Target, a bacterial thioesterase: MMDGYYAVAFSAGVDAFMDRVGLDTAYRARSHGTIYTAEMHIVYLRELKAGDPLRLTGQLLGYDPKRIHLFIALHHDAENFLAATAELMLLHINQDERRVAPLPPDILTSLERLSEAHAQLPMPPQVGRKISLTR

Starting binder, a nanobody (VHH): EVQLAESGGGLVEPGGSLRLSCAASGRISRIYVMGWGRQAPGKQRELVATIAKSGETHYVDSVKGRFTISRDNAKNTVYLQMNSLKPEDTAVYYCNALYVPGPFILILSWGQGTQVTVSS

Backbone model:
């Protein structure tokens, strides 16, 4: 059960990020653009149990006209330990053409502002982590 | 802060039905997921069902086909229709919500619980 909930929580985190930058339901209806997750890398660090309070936070790692590189951290909200992380590559898709398509200027402006706000944040150590037996 | 208010628990005979409700109120910008967990005496809490804003649902195997989760997004309310109840379903049932209180931060909070007892 808890393993399945990580997927639910991270999916909600992506939705909340998309809403924050204007890629919401209204956007999809008017533009026929949507966000597709091209890659997700999850790191599990410490066990969570049903009944635990949780906190998710997002950090924009980078973007270009067609792609968004996003990091989501999941903490135990009361004990404040990092429980899991997700590193994602998101693609903007034109649903009518079923192809990667450029983000519109207003969304790119929102991403630019968020990128500037996040520029001072340290790179999370989980970003780019490969599965390996080395430390 | 958010308040989650469960209701609809009670005593029911095996094979019976109950409908649980949970309303979320307080400082909420948006709710992404609502759900139910349960805790039987002497056991750890388990997740029972979740429902996303889109309507997508997930259930623990032991309740599939018997329980149905639904939500009313306008009322910030989640429901659990519990049919064909068994003594093994006896537990305190807790509502939960994964929500945004304001700035971009999602919080999972749990309610105080409602008792469901299934016995002859």
């Amino acid at each position: 059960m808890m393993d399945g909930y990580y997927a639910v929580a991270f999916s909600a985190g992506v939705d909340a990020f998309m809403d924050r930058v204007g890629l919401d339901t209204a956007y999809r209806a008017r533009s026929h653009g949507t966000i597709y997750t091209a890659e997700m890398h999850i790191v599990y660090l410490r066990e969570l149990k049903a009944g635990d309070p949780l906190r998710l936070t997002g950090q924009l790692l980078g973007y270009d006209p067609k792609r968004i590189h996003l990091f989501i951290a999941l903490h135990h909200d009361a004990e404040n330990f990092l429980a899991a992380t997700a590193e994602l590559m998101l693609l903007h898709i034109n649903q009518d053409e079923r192809r990667v398509a450029p983000l519109p200027p207003d969304i790119l402006t929102s991403l630019e502002r968020l990128s500037e706000a996040h520029a001072q944040l340290p790179m999370p150590p989980q970003v780019g982590r490969k599965i390996s037996l080395t430390r | 802060e958010v308040q989650l208010a469960e209701s609809g628990g009670g005593l029911v005979e095996p094979g019976g039905s109950l409908r649980l409700s949970c309303a979320a109120s307080g400082r909420i910008s948006r709710i992404y997921v609502m759900g139910w967990g349960r805790q039987a005496p002497g056991k750890q809490r388990e997740l029972v069902a979740t429902i996303a804003k889109s309507g997508e649902t997930h259930y623990v195997d032991s309740v599939k086909g018997r329980f149905t989760i639904s939500r009313d997004n306008a009322k910030n309310t989640v429901y659990l229709q519990m049919n064909s109840l068994k003594p093994e379903d006896t537990a305190v049932y807790y509502c939960n919500a994964l929500y945004v209180p304001g700035p971009f931060i999602l919080i999972l909070s749990w309610g105080q619980g409602t008792q469901v007892t299934v016995s002859s």

The site combines a helical face of the target, including Y5, A12, A16 and D19, with the L54–G58 strand and its preceding loop. The binder's CDR3 runs along that strand, while CDR1 meets the helix. Numbering is sequential along each chain. All structures and binding effects here are computed, not measured.

## Candidate 1

Binder Y32 rests on target A12, D15 and A16 and hydrogen-bonds to D19; F104 grazes T57 and G58. How does Y32K+F104W change binding?

Prediction: It erodes binding severely, leaving no reliable pose. Losing the tyrosine ring or enlarging residue 104 could be responsible.

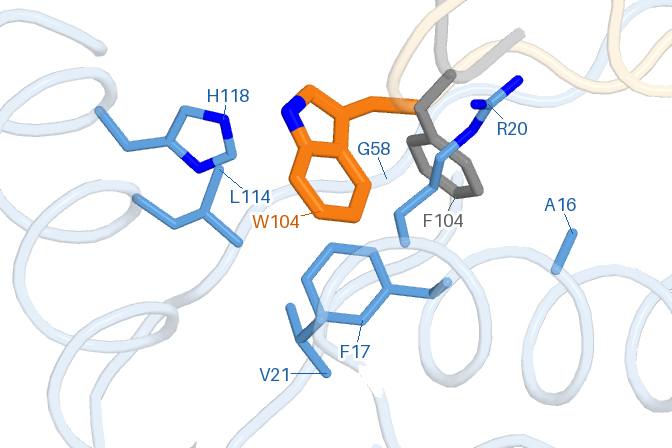
F104W near target F17, R20 and G58, with old side chains gray, new ones orange and target residues blue. Only one of the repeated predictions is pictured each time, with dashes for its possible hydrogen bonds; the text goes by what most predictions agree on, which may be fewer bonds.

## Candidate 2

Binder R30 forms a salt bridge with target D19; L108 contacts Y5 and pairs backbones with L54. Would R30H+L108N make a poorer binder?

Prediction: Yes, a poorer one. H30 loses D19. N108 hydrogen-bonds to the D52 and L54 backbones but leaves Y5, and binder W110 loses its D52 bond. The new polar contacts apparently cannot compensate.

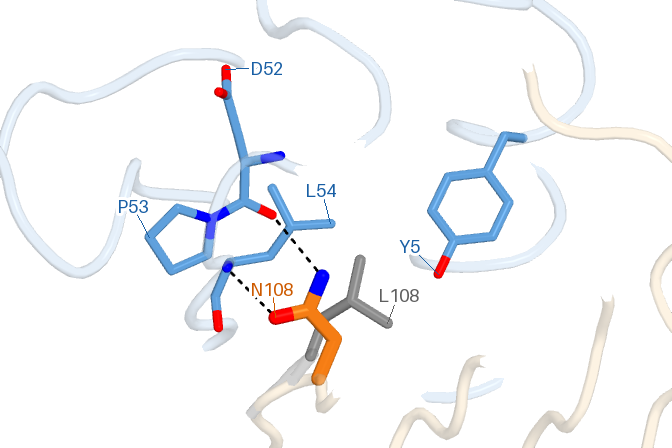
L108N beside target Y5, D52 and L54.

## Candidate 3

Binder Y32 lies on the helix, and I105 against target R55. Would Y32R+I105L improve on the best design so far?

Prediction: No, a major setback, with no dependable pose. Arginine might complement D15 and D19, but probably covers the alanines less well than a ring.

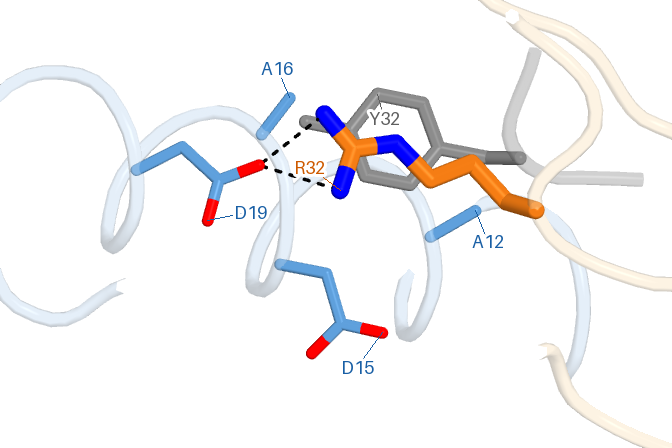
Y32R near target D15 and D19.

## Candidate 4

Binder I105 contacts target R55, and L108 pairs with L54. Is I105L+L108P better, worse or a tie?

Prediction: Far worse, with the binder's placement uncertain. Proline lacks a backbone NH and may disrupt strand pairing.

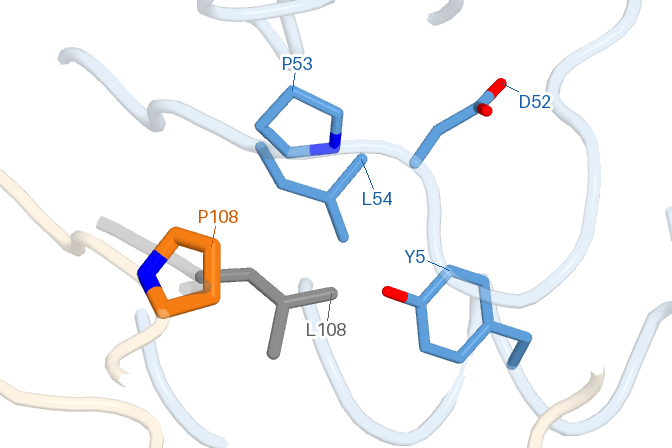
L108P beside target Y5 and L54.

## Candidate 5

Binder F104 brushes target T57 and G58; L106 sits against A12, G13 and A16 and pairs backbones with L56. What does F104Y+L106F do to binding?

Prediction: It weakens binding sharply, and no clear pose emerges. A ring at 106 may fit poorly between helix and strand.

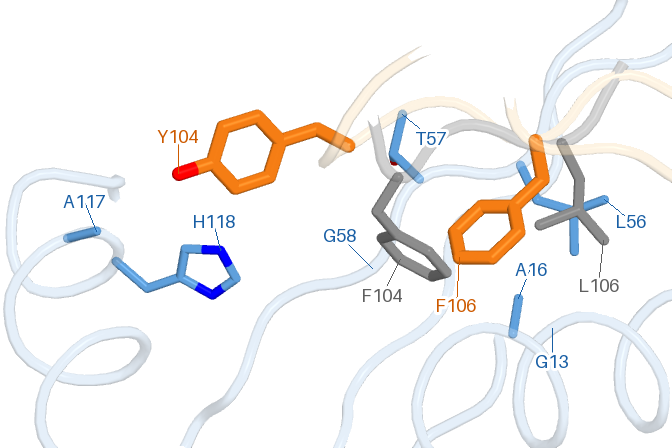
L106F+F104Y near target A16, L56 and G58.

## Candidate 6

Suppose F104N+L106D replaces those same hydrophobic residues along the target strand. Does binding suffer?

Prediction: Yes, greatly, with no trustworthy pose. Burying aspartate against alanines would likely be costly.

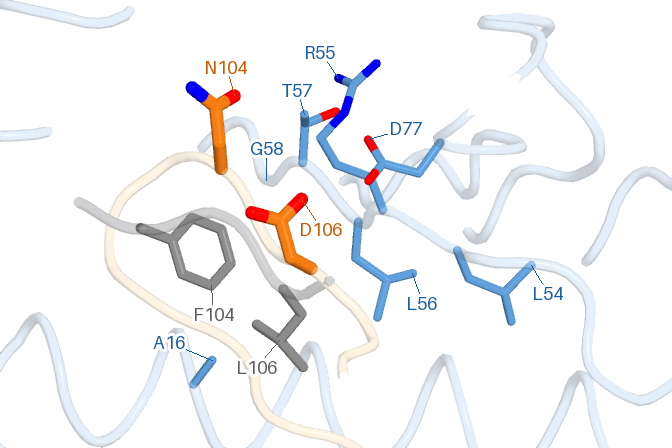
L106D+F104N near target A16, L56 and T57.

## Candidate 7

Binder Y32 bonds to target D19, and L108 touches Y5 and L54. Would switching to Y32R+L108I help?

Prediction: No, a large setback without a settled pose. Y32R recurs from candidate 3, making it a suspect, though isoleucine's branching could also matter.

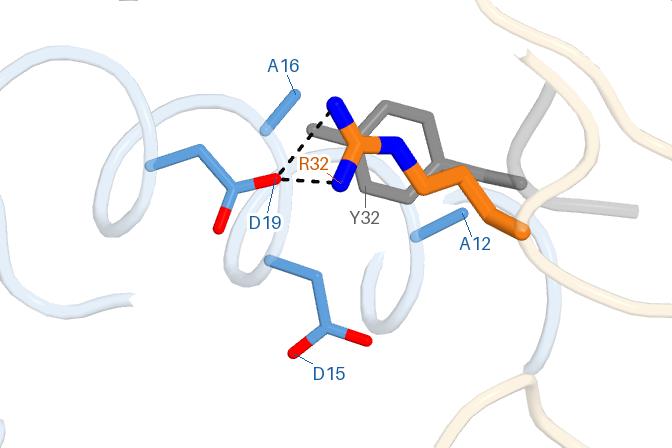
Y32R near target A12, D15 and D19.

## Candidate 8

Binder Y32 and L106 both cover target A12 and A16. How does Y32N+L106I rate?

Prediction: Far worse, with no reliable placement. Shrinking one side chain and reshaping the other may spoil their shared fit.

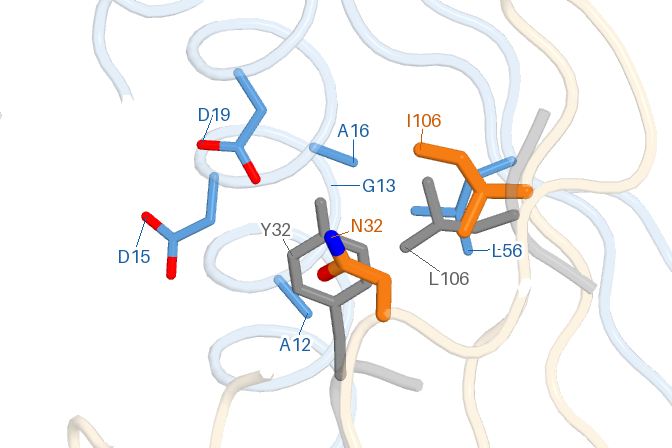
L106I+Y32N near target A12, A16 and D19.

## Candidate 9

Binder T50, in CDR2, touches target Y5, while L106 lies between helix and strand. How does T50Y+L106E affect binding?

Prediction: It erodes binding heavily, and the pose is unresolved. Glutamate brings charge to a nonpolar patch, and tyrosine may crowd Y5.

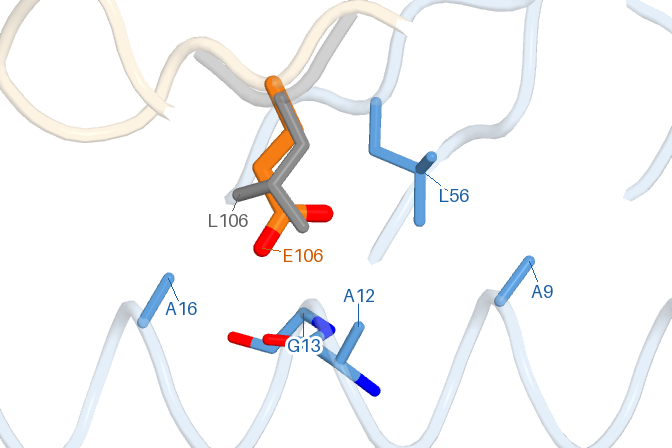
L106E near target A12, A16 and L56.

## Candidate 10

Binder L98 contacts target A9, and I105 contacts R55. With L98T+I105V, is the binder poorer?

Prediction: Yes, poorer. T98 touches A12 instead, V105 keeps R55, and target Y5 trades binder T50 for W110. The smaller side chains may fill the interface less well.

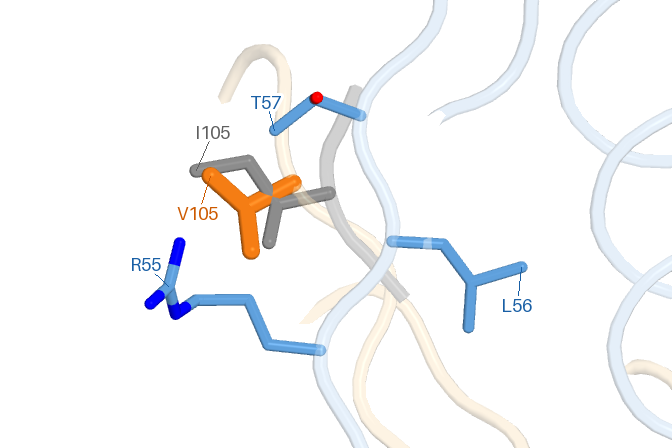
I105V beside target R55 and T57.

## Candidate 11

Binder P103 has no stable target contact, and F104 only skims T57 and G58. Is P103D+F104L worth adopting?

Prediction: Yes, an improvement, and both mutations carry forward. L104 rests against target R20, while D103 makes no lasting contact. Leucine may fit better, or removing proline may relax the loop.

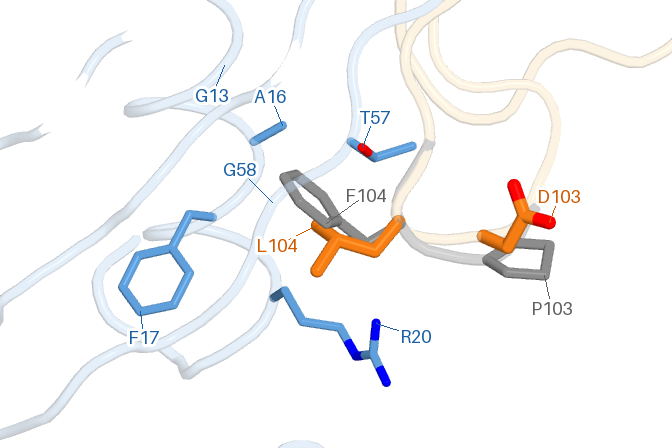
F104L+P103D near target F17, R20 and G58.

## Candidate 12

Binder V33 touches target V8, and L108 touches Y5 and L54. Is V33P+L108M better, worse or level with the best design so far?

Prediction: Worse. P33 adds A12 and M108 retains leucine's partners, so the contacts do not explain the decline.

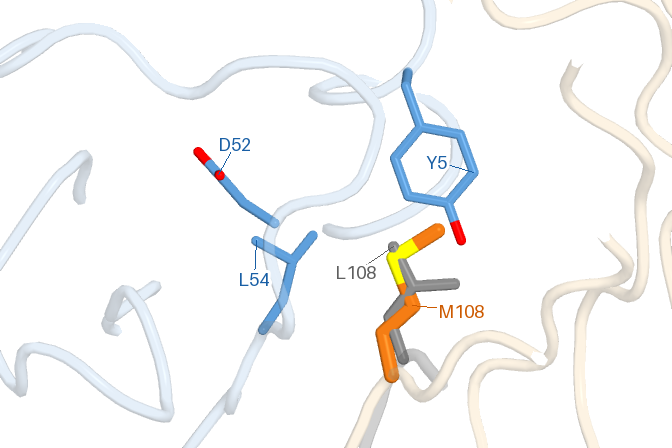
L108M beside target Y5 and L54.

## Candidate 13

Binder A52 has no consistent target partner, and I107 leans on R55. What does A52M+I107K do to binding?

Prediction: It boosts binding, and both mutations are kept. K107 forms a salt bridge with target D77, while M52 brushes S11. The charge pair is a plausible cause, though it is not tested alone.

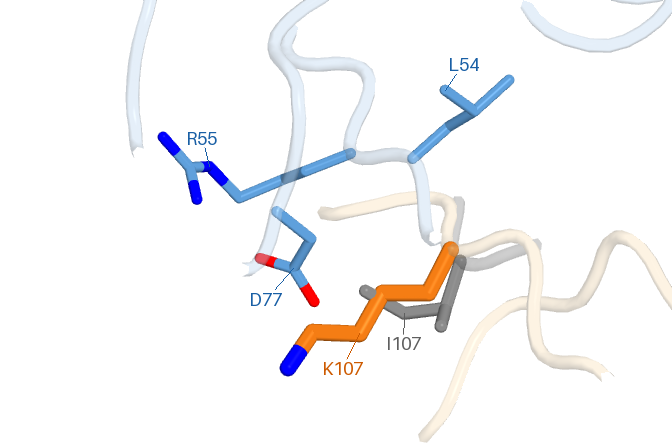
I107K near target R55 and D77.

## Candidate 14

Binder I105 contacts target R55, and L108 contacts Y5 and L54. Would I105L+L108F weaken binding?

Prediction: No, it is about as good as before, and is not kept. L105 now reaches G13, A16 and F17 and pairs with L56, suggesting a shifted loop. F108 keeps leucine's partners. Losses, including binder K53's salt bridge to D19, may offset the gains.

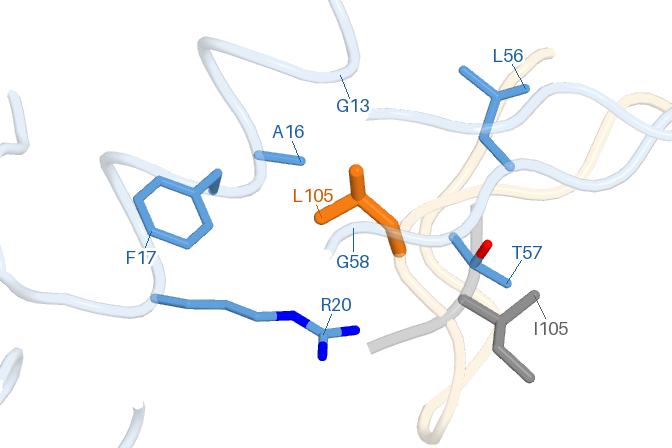
I105L near target A16, F17 and L56.

## Candidate 15

Binder R30 pairs with target D19, and M52 grazes S11. Would R30K+M52R be an upgrade?

Prediction: No, a lateral change, so it is not adopted. K30 preserves the salt bridge and R52 hydrogen-bonds to S11, perhaps balancing the loss of binder K53's bridge and Y32's packing at D19.

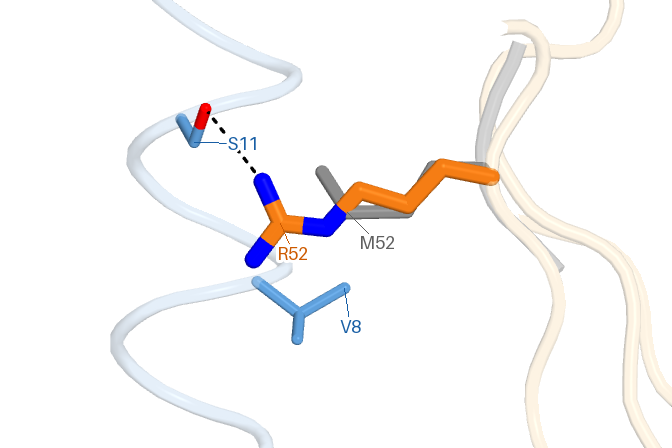
M52R near target V8 and S11.

## Candidate 16

Binder R30 supplies a charge opposite target D19, and L108 meets Y5 and L54. Where does R30L+L108F land?

Prediction: Worse. L30 scarcely reaches D19, while F108 retains Y5 and L54. Since L108F also appears in a tie, the missing salt bridge is the likelier cause.

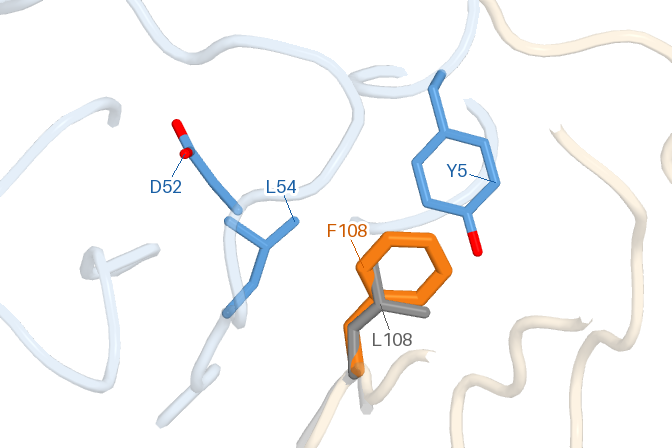
L108F beside target Y5 and L54.

## Candidate 17

Binder V100 lightly touches target A16, and P101 has no persistent contact. How does V100L+P101A alter binding?

Prediction: It strengthens binding, and both mutations carry forward. Neither new residue holds the target, but L104 gains G58 and L114, including a backbone bond to G58, while K53 loses its D19 bridge. The loop probably settles differently, extending the strand pairing.

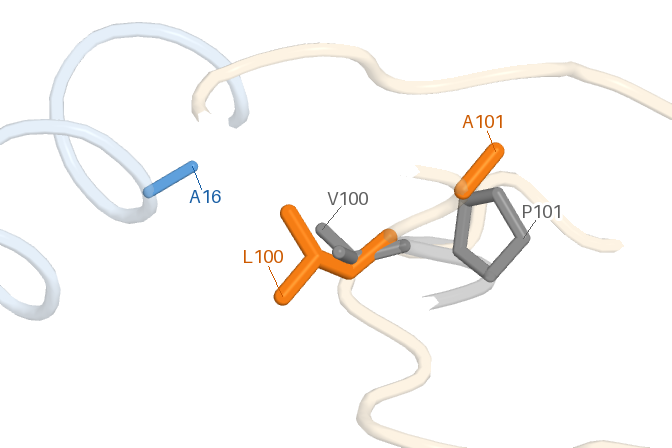
V100L+P101A near target A16.

## Candidate 18

Binder D103 now forms a salt bridge with target R20; L106 covers A12 and A16 and pairs with L56. Would D103N+L106P make a poorer binder?

Prediction: Yes, far poorer. N103 loses R20. P106 keeps a backbone bond to L56, but L104 loses F17, R20 and its G58 bond. Lost charge and a constrained backbone may both dislodge the loop.

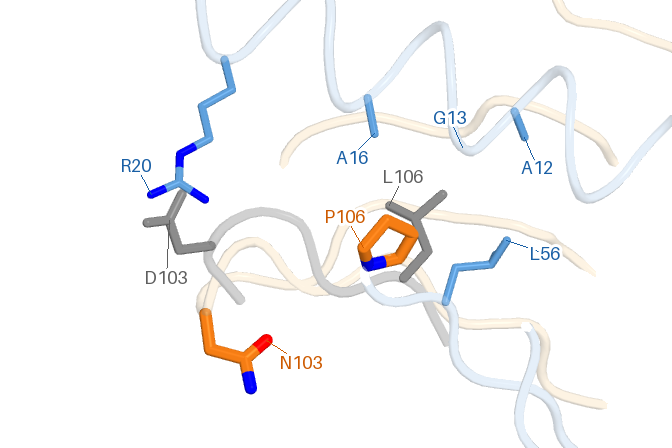
L106P+D103N near target A16, R20 and L56.

## The resulting design

Candidate 17 is the best overall. It carries A52M+V100L+P101A+P103D+F104L+I107K and is predicted to bind far better than the start, with a confidently modelled interface.

Final sequence: EVQLAESGGGLVEPGGSLRLSCAASGRISRIYVMGWGRQAPGKQRELVATIMKSGETHYVDSVKGRFTISRDNAKNTVYLQMNSLKPEDTAVYYCNALYLAGDLILKLSWGQGTQVTVSS

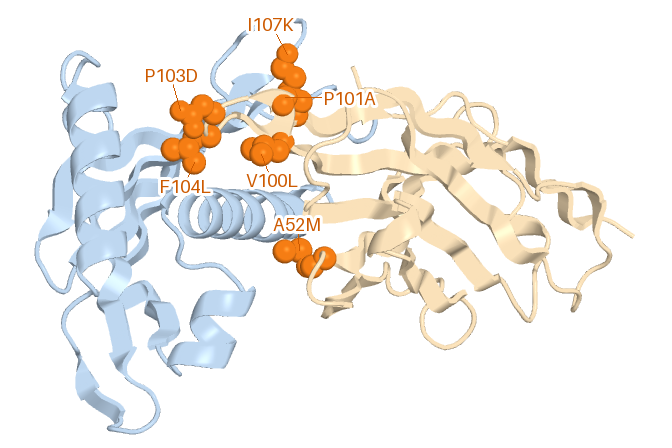
The final complex, with the target pale blue, the binder pale orange and mutated side chains as orange spheres.

## What does this target want?

The predictions favor a CDR3 that pairs with the target strand, binder 104, 106 and 108 bonding to the backbones of G58, L56 and L54. Leucine suits all three: L104 against F17 and L114, L106 against A12 and A16, and L108 against Y5. Phenylalanine may be tolerated at 108.

Around this core, they favor complementary charges: binder R30, or perhaps lysine, at target D19, D103 at R20 and K107 at D77. Binder Y32 covers the helix, while framework R45, L47 and W110 hold the region around target Y5 and A50–D52.

The predictions argue against replacing Y32 or L106, removing the positive charge at 30, or putting proline in the pairing segment. Every candidate changes two residues, so these preferences for individual positions remain inferences.